Interviewer: The target is endoribonuclease YbeY from Cytomitobacter.

Target sequence: MLSCTNMLIEIKPLPSYAKYWRITTANIPHSLQLAAEYAAKKAIAFKTHMHEQEIHLNVRCIDVRYMKYLNKKHRGKNKITNVLSFSSDVMPDDMKCTRILGDIFVCTKVIEDEALEADKNFEEHFIHMVAHGALHLIGYDHETEEQSKIMQDVEIKLLKTFNIQNPYKIND

Starting minibinder: PLSALLQLVFLFQAYLHAPENPEEFIRRYRELYSKLTPSERESFEKYKKRFKEHMKTHKVWGN

This is the structural model for those sequences.
């Protein structure tokens, strides 16, 4: 799987139990499916107690209109955003070691526009947004400055394994 | 391959998060539900109630 992507020169290998983690993609362009899978798995790996669970996570691309609708419906914000993460913490009683973390919705149009505006590579920004969404689902947040610094530090470390430069640094 | 129960759980959660294409959802739902054992159907019915309660207070993150 990883042998098919040339963008990941400095990838630290995923732990062996990550092969039991299933990242399901929907409406994600074919060229980005592996990047989405690996970004999500790299994020999940920051939470070490996940290593003994069969983990599932859904990553789905939606258009701008539907993203705005979902953001308003679920967060009360009538505006566009690049990613939404929906937690899932309920499983049938007879599913003992299986966990569904939730759904990550991305809007590639918004991500593409943001990358152009910030003079960033589209694929790198996409990887960052999927990882950002997945980190939320494993417990990271940015409601306080302390939380923001912690989450940003994790993102920087994660993105470095993709040979992606710190997205929070100011250009010279 | 995923079990029918797990696939049905995935389908149900995804639809409640983001309802799209209700005719396709109903068709997939009925197909998967028909493959469940009676015990799995009972478990899934209890799960649906708990997930709907979860949706009332679940956290959604955005950027």
């Amino acid at each position: 799987m990883l042998s098919c992507t040339n963008m990941l020169i400095e990838i630290k290998p995923l732990p062996s139990y990550a092969k039991y983690w299933r990242i399901t993609t929907a409406n994600i362009p074919h060229s980005l499916q592996l990047a989405a899978e690996y970004a999500a798995k790299k994020a999940i790996a920051f939470k070490t107690h996940m290593h003994e669970q069969e983990i599932h996570l859904n990553v789905r691309c939606i258009d701008v209109r539907y993203m705005k609708y979902l953001n308003k419906k679920h967060r009360g914000k009538n505006k566009i955003t690049n990613v939404l993460s929906f937690s899932s913490d309920v499983m049938p009683d007879d599913m003992k070691c299986t966990r569904i973390l939730g759904d990550i919705f991305v809007c590639t149009k918004v991500i593409e526009d943001e990358a152009l505006e910030a003079d960033k590579n589209f694929e790198e920004h996409f990887i960052h947004m999927v990882a950002h969404g997945a980190l939320h689902l494993i417990g990271y947040d940015h409601e306080t400055e302390e939380q923001s610094k912690i989450m940003q530090d994790v993102e920087i470390k994660l993105l470095k394994t993709f040979n992606i430069q710190n997205p929070y640094k100011i250009n010279d | 391959p995923l079990s029918a129960l797990l696939q049905l759980v995935f389908l149900f959660q995804a639809y409640l998060h983001a309802p799209e294409n209700p005719e396709e959802f109903i068709r997939r739902y009925r197909e998967l539900y028909s493959k469940l054992t009676p015990s799995e159907r009972e478990s899934f019915e209890k799960y649906k109630k708990r997930f709907k309660e979860h949706m009332k207070t679940h956290k959604v993150w955005g950027n």

Designer: Every structure and binding outcome here is a computational prediction, not a measurement.

Interviewer: Tell me if F10M compromises binding.

Designer: It doesn't; predicted binding strengthens. On the binder's first helix, methionine keeps phenylalanine's packing against target H56 and I100 but leaves N58. A flexible chain may fit this strand surface better than a rigid ring. This variant becomes the parent.

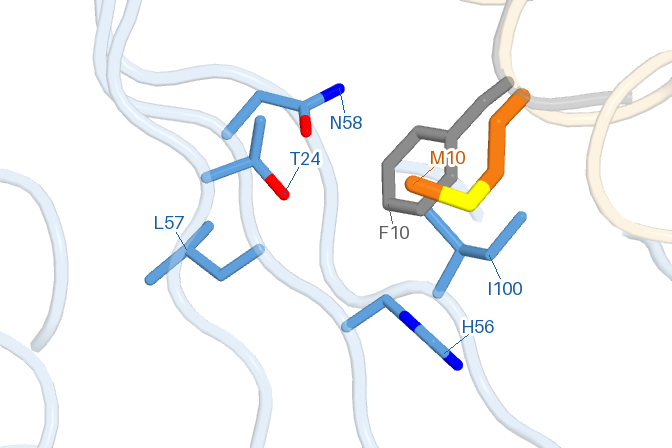
F10M near target H56, N58 and I100, with the old side chain gray, the new one orange and target residues blue. Throughout, dashed lines are the polar contacts of just the one model drawn; the text goes by what most predictions agree on, which may be fewer bonds.

Interviewer: Before I order F51E, does it hurt binding?

Designer: Yes, predicted binding suffers. F51, on the third helix, only grazes target S88 and V90. Glutamate grazes just V90, and binder H54 loses its hydrogen bond to the target's S87 backbone. The ring may help support this region.

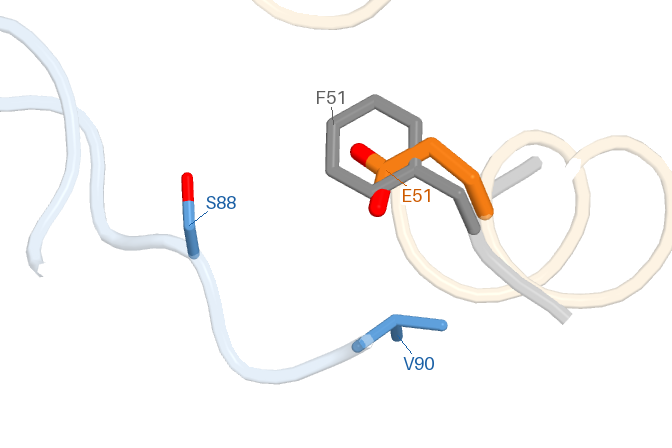
F51E beside target S88 and V90.

Interviewer: Consider N63E. Does it raise, lower or preserve binding?

Designer: The prediction is that it preserves it. The binder's last residue trades contacts with target N82 and H132 for a backbone hydrogen bond to T81. The parent stays.

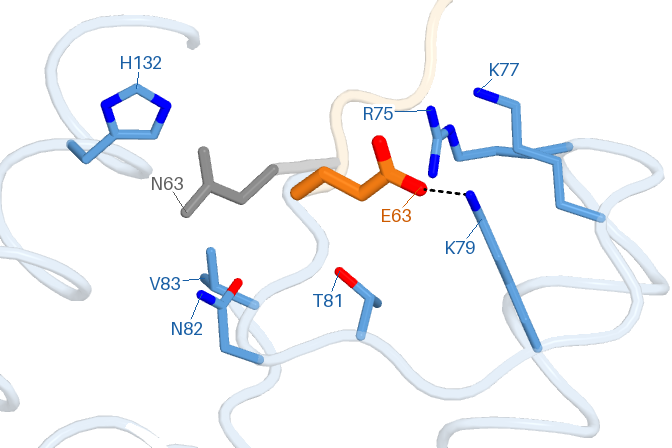
N63E near target T81, N82 and H132.

Interviewer: How does E40H alter recognition of the target?

Designer: Predicted recognition is unchanged. Either side chain on the third helix merely brushes target D94, so removing the negative charge probably matters little. E40 stays.

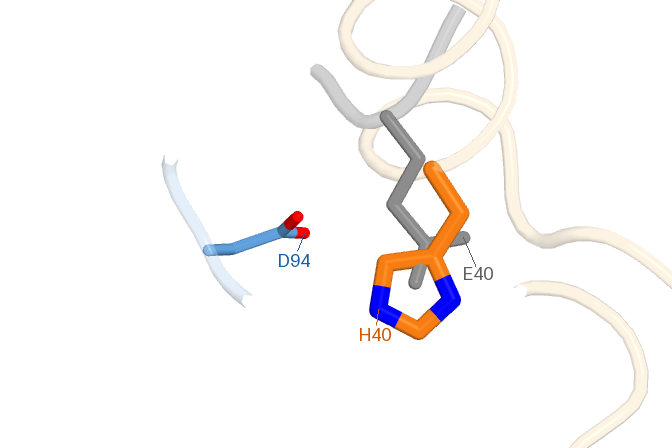
E40H beside target D94.

Interviewer: Does L5I compromise binding?

Designer: No, modelled binding is intact. Isoleucine keeps the first helix against target M95 but gives up P92, apparently at little cost. It isn't adopted.

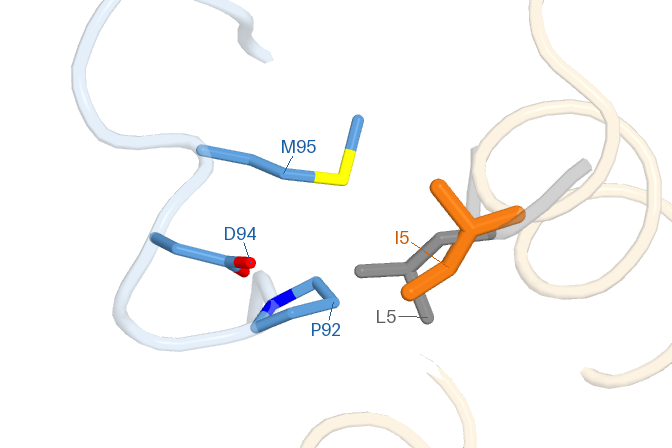
L5I near target P92, D94 and M95.

Interviewer: Would L6G/A14P/H54Q hurt?

Designer: No, it's predicted to be essentially neutral. Glycine loses most of leucine's packing around target H56, M95, T98 and I100. However, proline reaches target D103, and glutamine adds hydrogen bonds to the backbone of D89 and V90. Gains may offset losses, and the parent stays.

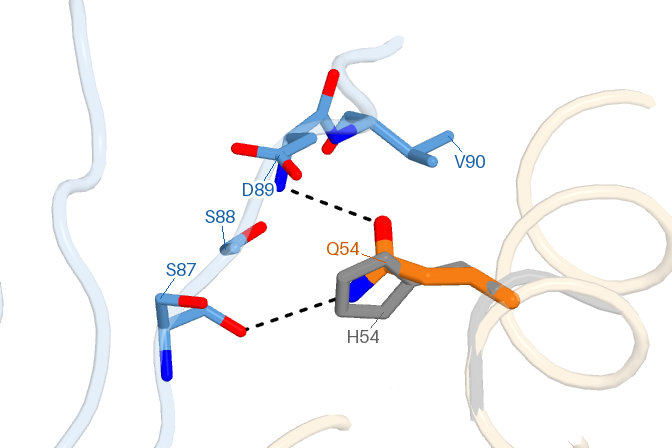
H54Q beside target S87, S88, D89 and V90.

Interviewer: Does A14L raise, lower or preserve binding?

Designer: It raises predicted binding. Alanine, late in the first helix, hardly reaches target N58, R60 and D103. Leucine extends to target F105, and covering that aromatic ring plausibly explains the gain. This is the new parent.

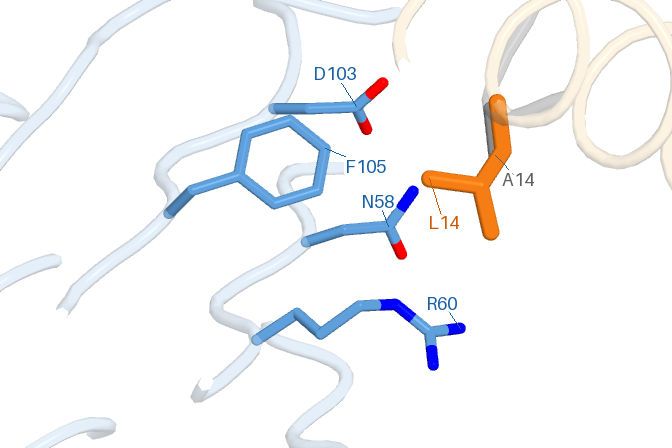
A14L near target N58, R60, D103 and F105.

Interviewer: How does L6Y alter recognition?

Designer: Modelled recognition worsens. Tyrosine keeps leucine's partners and adds a hydrogen bond to target H56, while binder L2 leaves target R22. The larger ring may displace the start of the helix, so L6 stays.

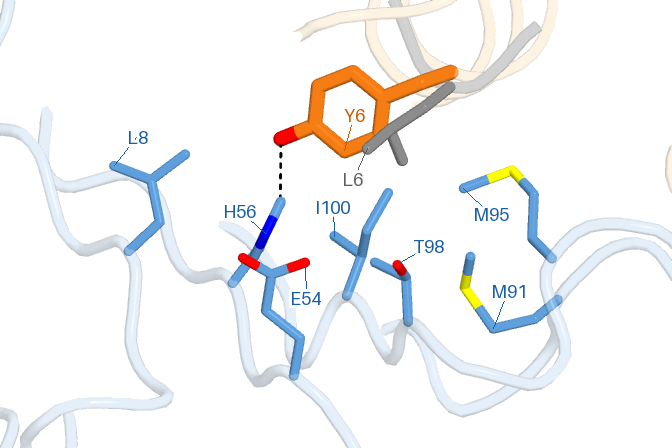
L6Y among target H56, M95, T98 and I100.

Interviewer: Tell me if H17Y/A18L/E20F compromises binding.

Designer: Yes, severely, in the prediction. Where the first helix runs into a loop, tyrosine loses histidine's hydrogen bond to target D103. Leucine keeps target Y66 but loses L70 and F105, and phenylalanine leaves Y66 for target Y17 and A18. The added bulk may shift this segment, though no mutation can be singled out.

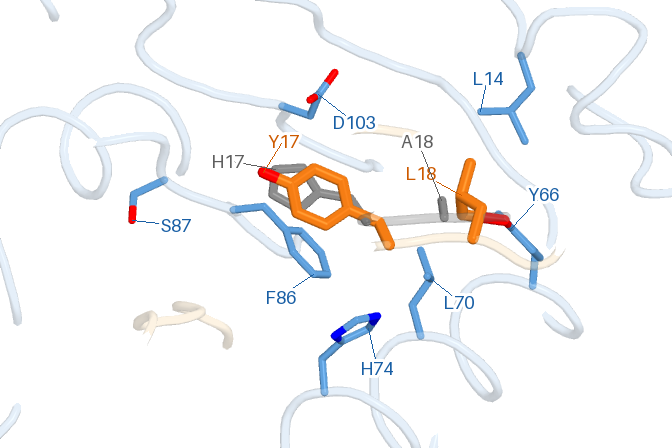
H17Y and A18L near target Y66, L70, H74, F86 and D103.

Interviewer: Before E40D goes on the order sheet, does it hurt?

Designer: No, the computed effect is essentially neutral. Aspartate puts a negative charge near target D94, which glutamate only skims, but this peripheral site seems tolerant. The parent stays.

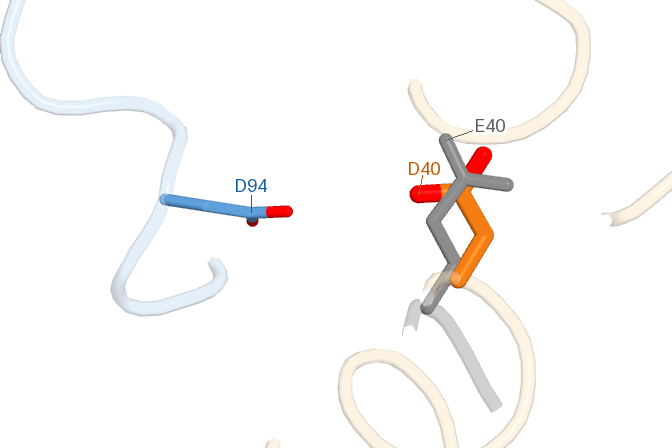
E40D beside target D94.

Interviewer: Consider L5Y/Y47F/H54Y. Does binding rise, fall or hold?

Designer: It's predicted to rise. Y5 keeps target P92 and M95 and adds packing and a hydrogen bond with D94. F47 retains target V90, M91 and P92. Y54 keeps the bond to the target's S87 backbone, adds one to its side chain, and lies along S87 through V90. Tyrosine's ring and hydroxyl plausibly suit this partly polar loop, but the credit is shared. All three enter the parent.

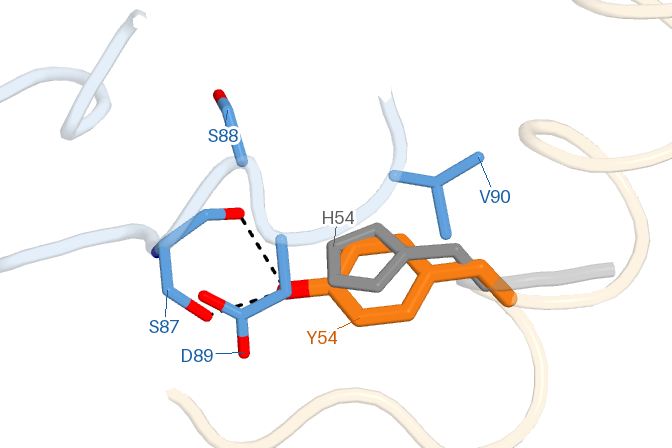
H54Y beside target S87, S88, D89 and V90.

Interviewer: How does L14A/F47K/Y54H alter recognition?

Designer: Predicted recognition worsens sharply. Alanine gives up packing on target D103 and F105, and lysine loses the ring's hold on V90 through P92. Histidine keeps its bonds to target S87 but covers less of the loop. Binder Y5 also leaves target P92 and D94. Lost nonpolar contact is a likely cause.

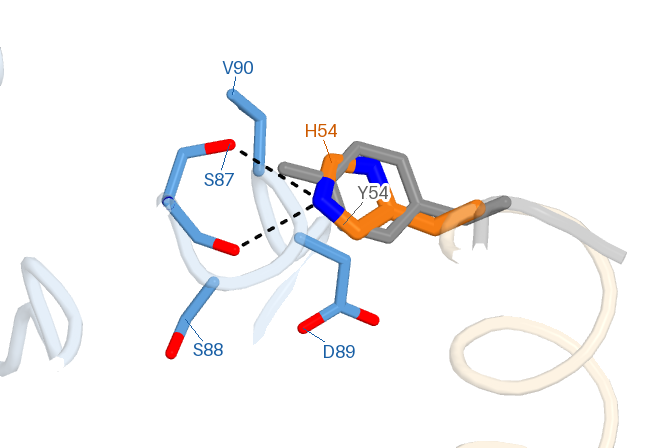
Y54H beside target S87, S88, D89 and V90.

Interviewer: Does Q13R/A18L/V60A compromise binding?

Designer: Yes, predicted binding falls steeply. Arginine gains a salt bridge with target D103 but drops glutamine's bond to the V90 backbone. Leucine trades target L70 for I62, and alanine in the binder's tail loses target H74. Binder H17 also loses its bonds to target H74 and S87, so the salt bridge may come at its neighbours' expense.

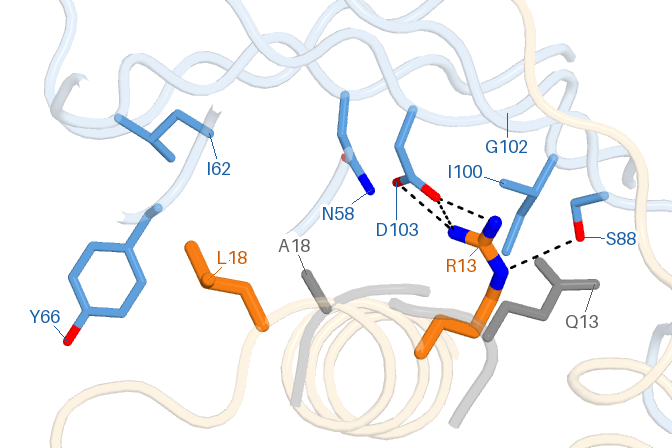
Q13R and A18L near target I62, Y66, S88, I100 and D103.

Interviewer: Would ordering F47Y/R50Y/W61L cost me binding?

Designer: Yes, a great deal is predicted to go. Both tyrosines make only glancing contact with the target loop, and R50's salt bridge to target D93 and bond to the M91 backbone disappear. L61 keeps its backbone pairing with target S85 but loses S87 and L137. Y47 packs well in the starting design, so its retreat may reflect the other changes.

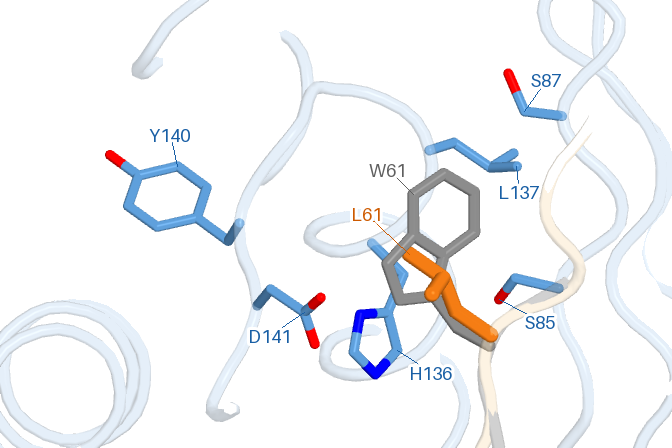
W61L near target S85, S87, H136 and L137.

Interviewer: Does Y5L/V60I/N63R raise, lower or preserve binding?

Designer: It lowers modelled binding. Leucine loses target D94, while isoleucine keeps valine's partners, target H74, R75 and F86. Arginine reaches target V83 and M129 but forfeits hydrogen bonds to N82 and H132. Binder Y54 also loses its bond to the target's S87 backbone. The lost polar contacts may outweigh the extra packing.

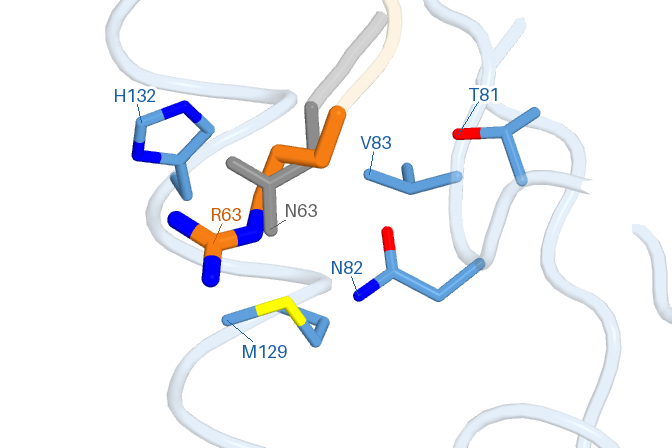
N63R among target T81, N82, V83, M129 and H132.

Interviewer: How does Y5F/L14E/N63L alter recognition?

Designer: Predicted recognition is far worse, with no reliable placement of the binder, so new contacts can't be read. The mutations remove the groups that bond to target D94, N82 and H132, and put an acid where leucine meets target D103 and F105. Repulsion from D103 is plausible but untested alone.

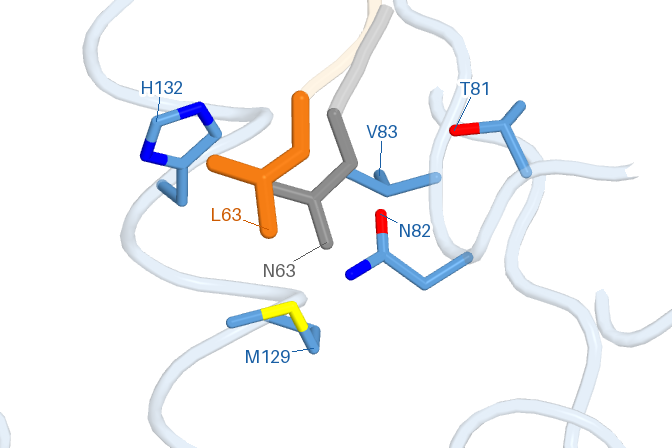
N63L with target T81, N82, V83, M129 and H132.

Interviewer: Tell me if A4P/Y5L/E20D compromises binding.

Designer: Yes, predicted binding weakens. Position 4 has no lasting target contact either way, though proline could disturb the helix. Leucine keeps only target M95, losing P92 and D94, and the shorter aspartate scarcely reaches target Y66. Any of these could contribute.

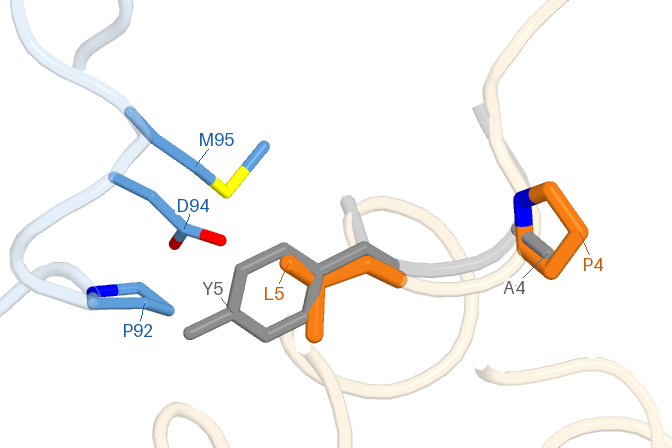
Y5L and A4P near target P92, D94 and M95.

Interviewer: Before I order N63Q, does it hurt?

Designer: No, it's essentially neutral in the model. Glutamine keeps the hydrogen bond to target H132, loses the one to N82 and gains packing on M129. The parent stays.

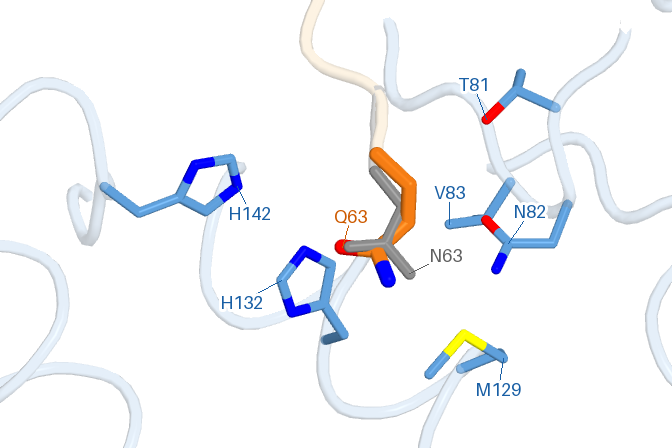
N63Q near target N82, M129 and H132.

Interviewer: Consider W61K. Does it raise, lower or preserve binding?

Designer: It preserves predicted binding. Lysine keeps the tail's backbone pairing with target S85 and its contact with H136. It loses packing on S85, S87 and L137, but a salt bridge to target D141 may compensate. It isn't adopted.

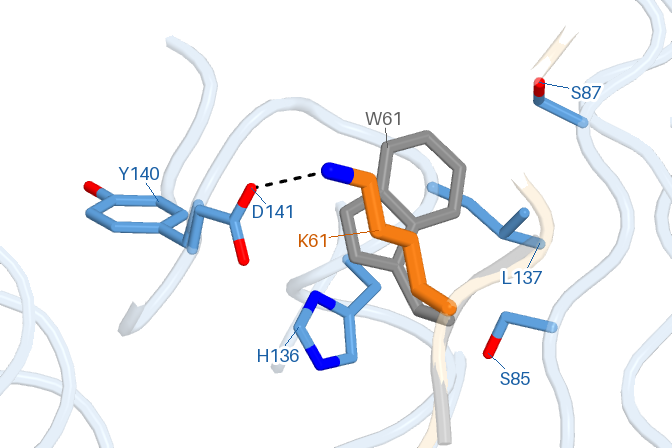
W61K near target S85, S87, H136, L137 and D141.

Interviewer: Which design comes out best overall?

Designer: The one carrying L5Y/F10M/A14L/Y47F/H54Y. It is predicted to bind far better than the starting design, with a confidently modelled interface.

Its sequence is: PLSAYLQLVMLFQLYLHAPENPEEFIRRYRELYSKLTPSERESFEKFKKRFKEYMKTHKVWGN

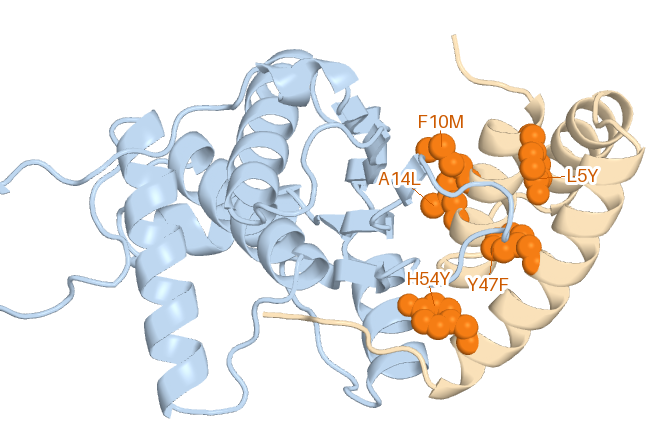
The final complex, with the target pale blue, the binder pale orange and side chains that differ from the start as orange spheres.

Interviewer: What does this target want from a binder?

Designer: On the binder's first helix, the predictions favor medium-sized nonpolar side chains: L6 and M10 against target H56 and I100, and L14 against F105. Around the target's S87 to M95 stretch, they favor aromatic Y5, F47 and Y54, supported only as a group, along with F51 and R50's salt bridge to target D93.

The best model also keeps polar Q13 and H17 for hydrogen bonds, a small A18 against target Y66, L70 and F105, and a tail that packs through V60 and pairs its backbone with target S85 at position 61. Tryptophan or lysine serves there, and positions 40 and 63 tolerate the polar substitutions tried singly.

The predictions argue against tyrosine at binder position 6 and glutamate at 51. More tentatively, since the evidence comes from combined mutations, they disfavor extra bulk at 18, charge at 14 or 47, and giving up Y5 or R50.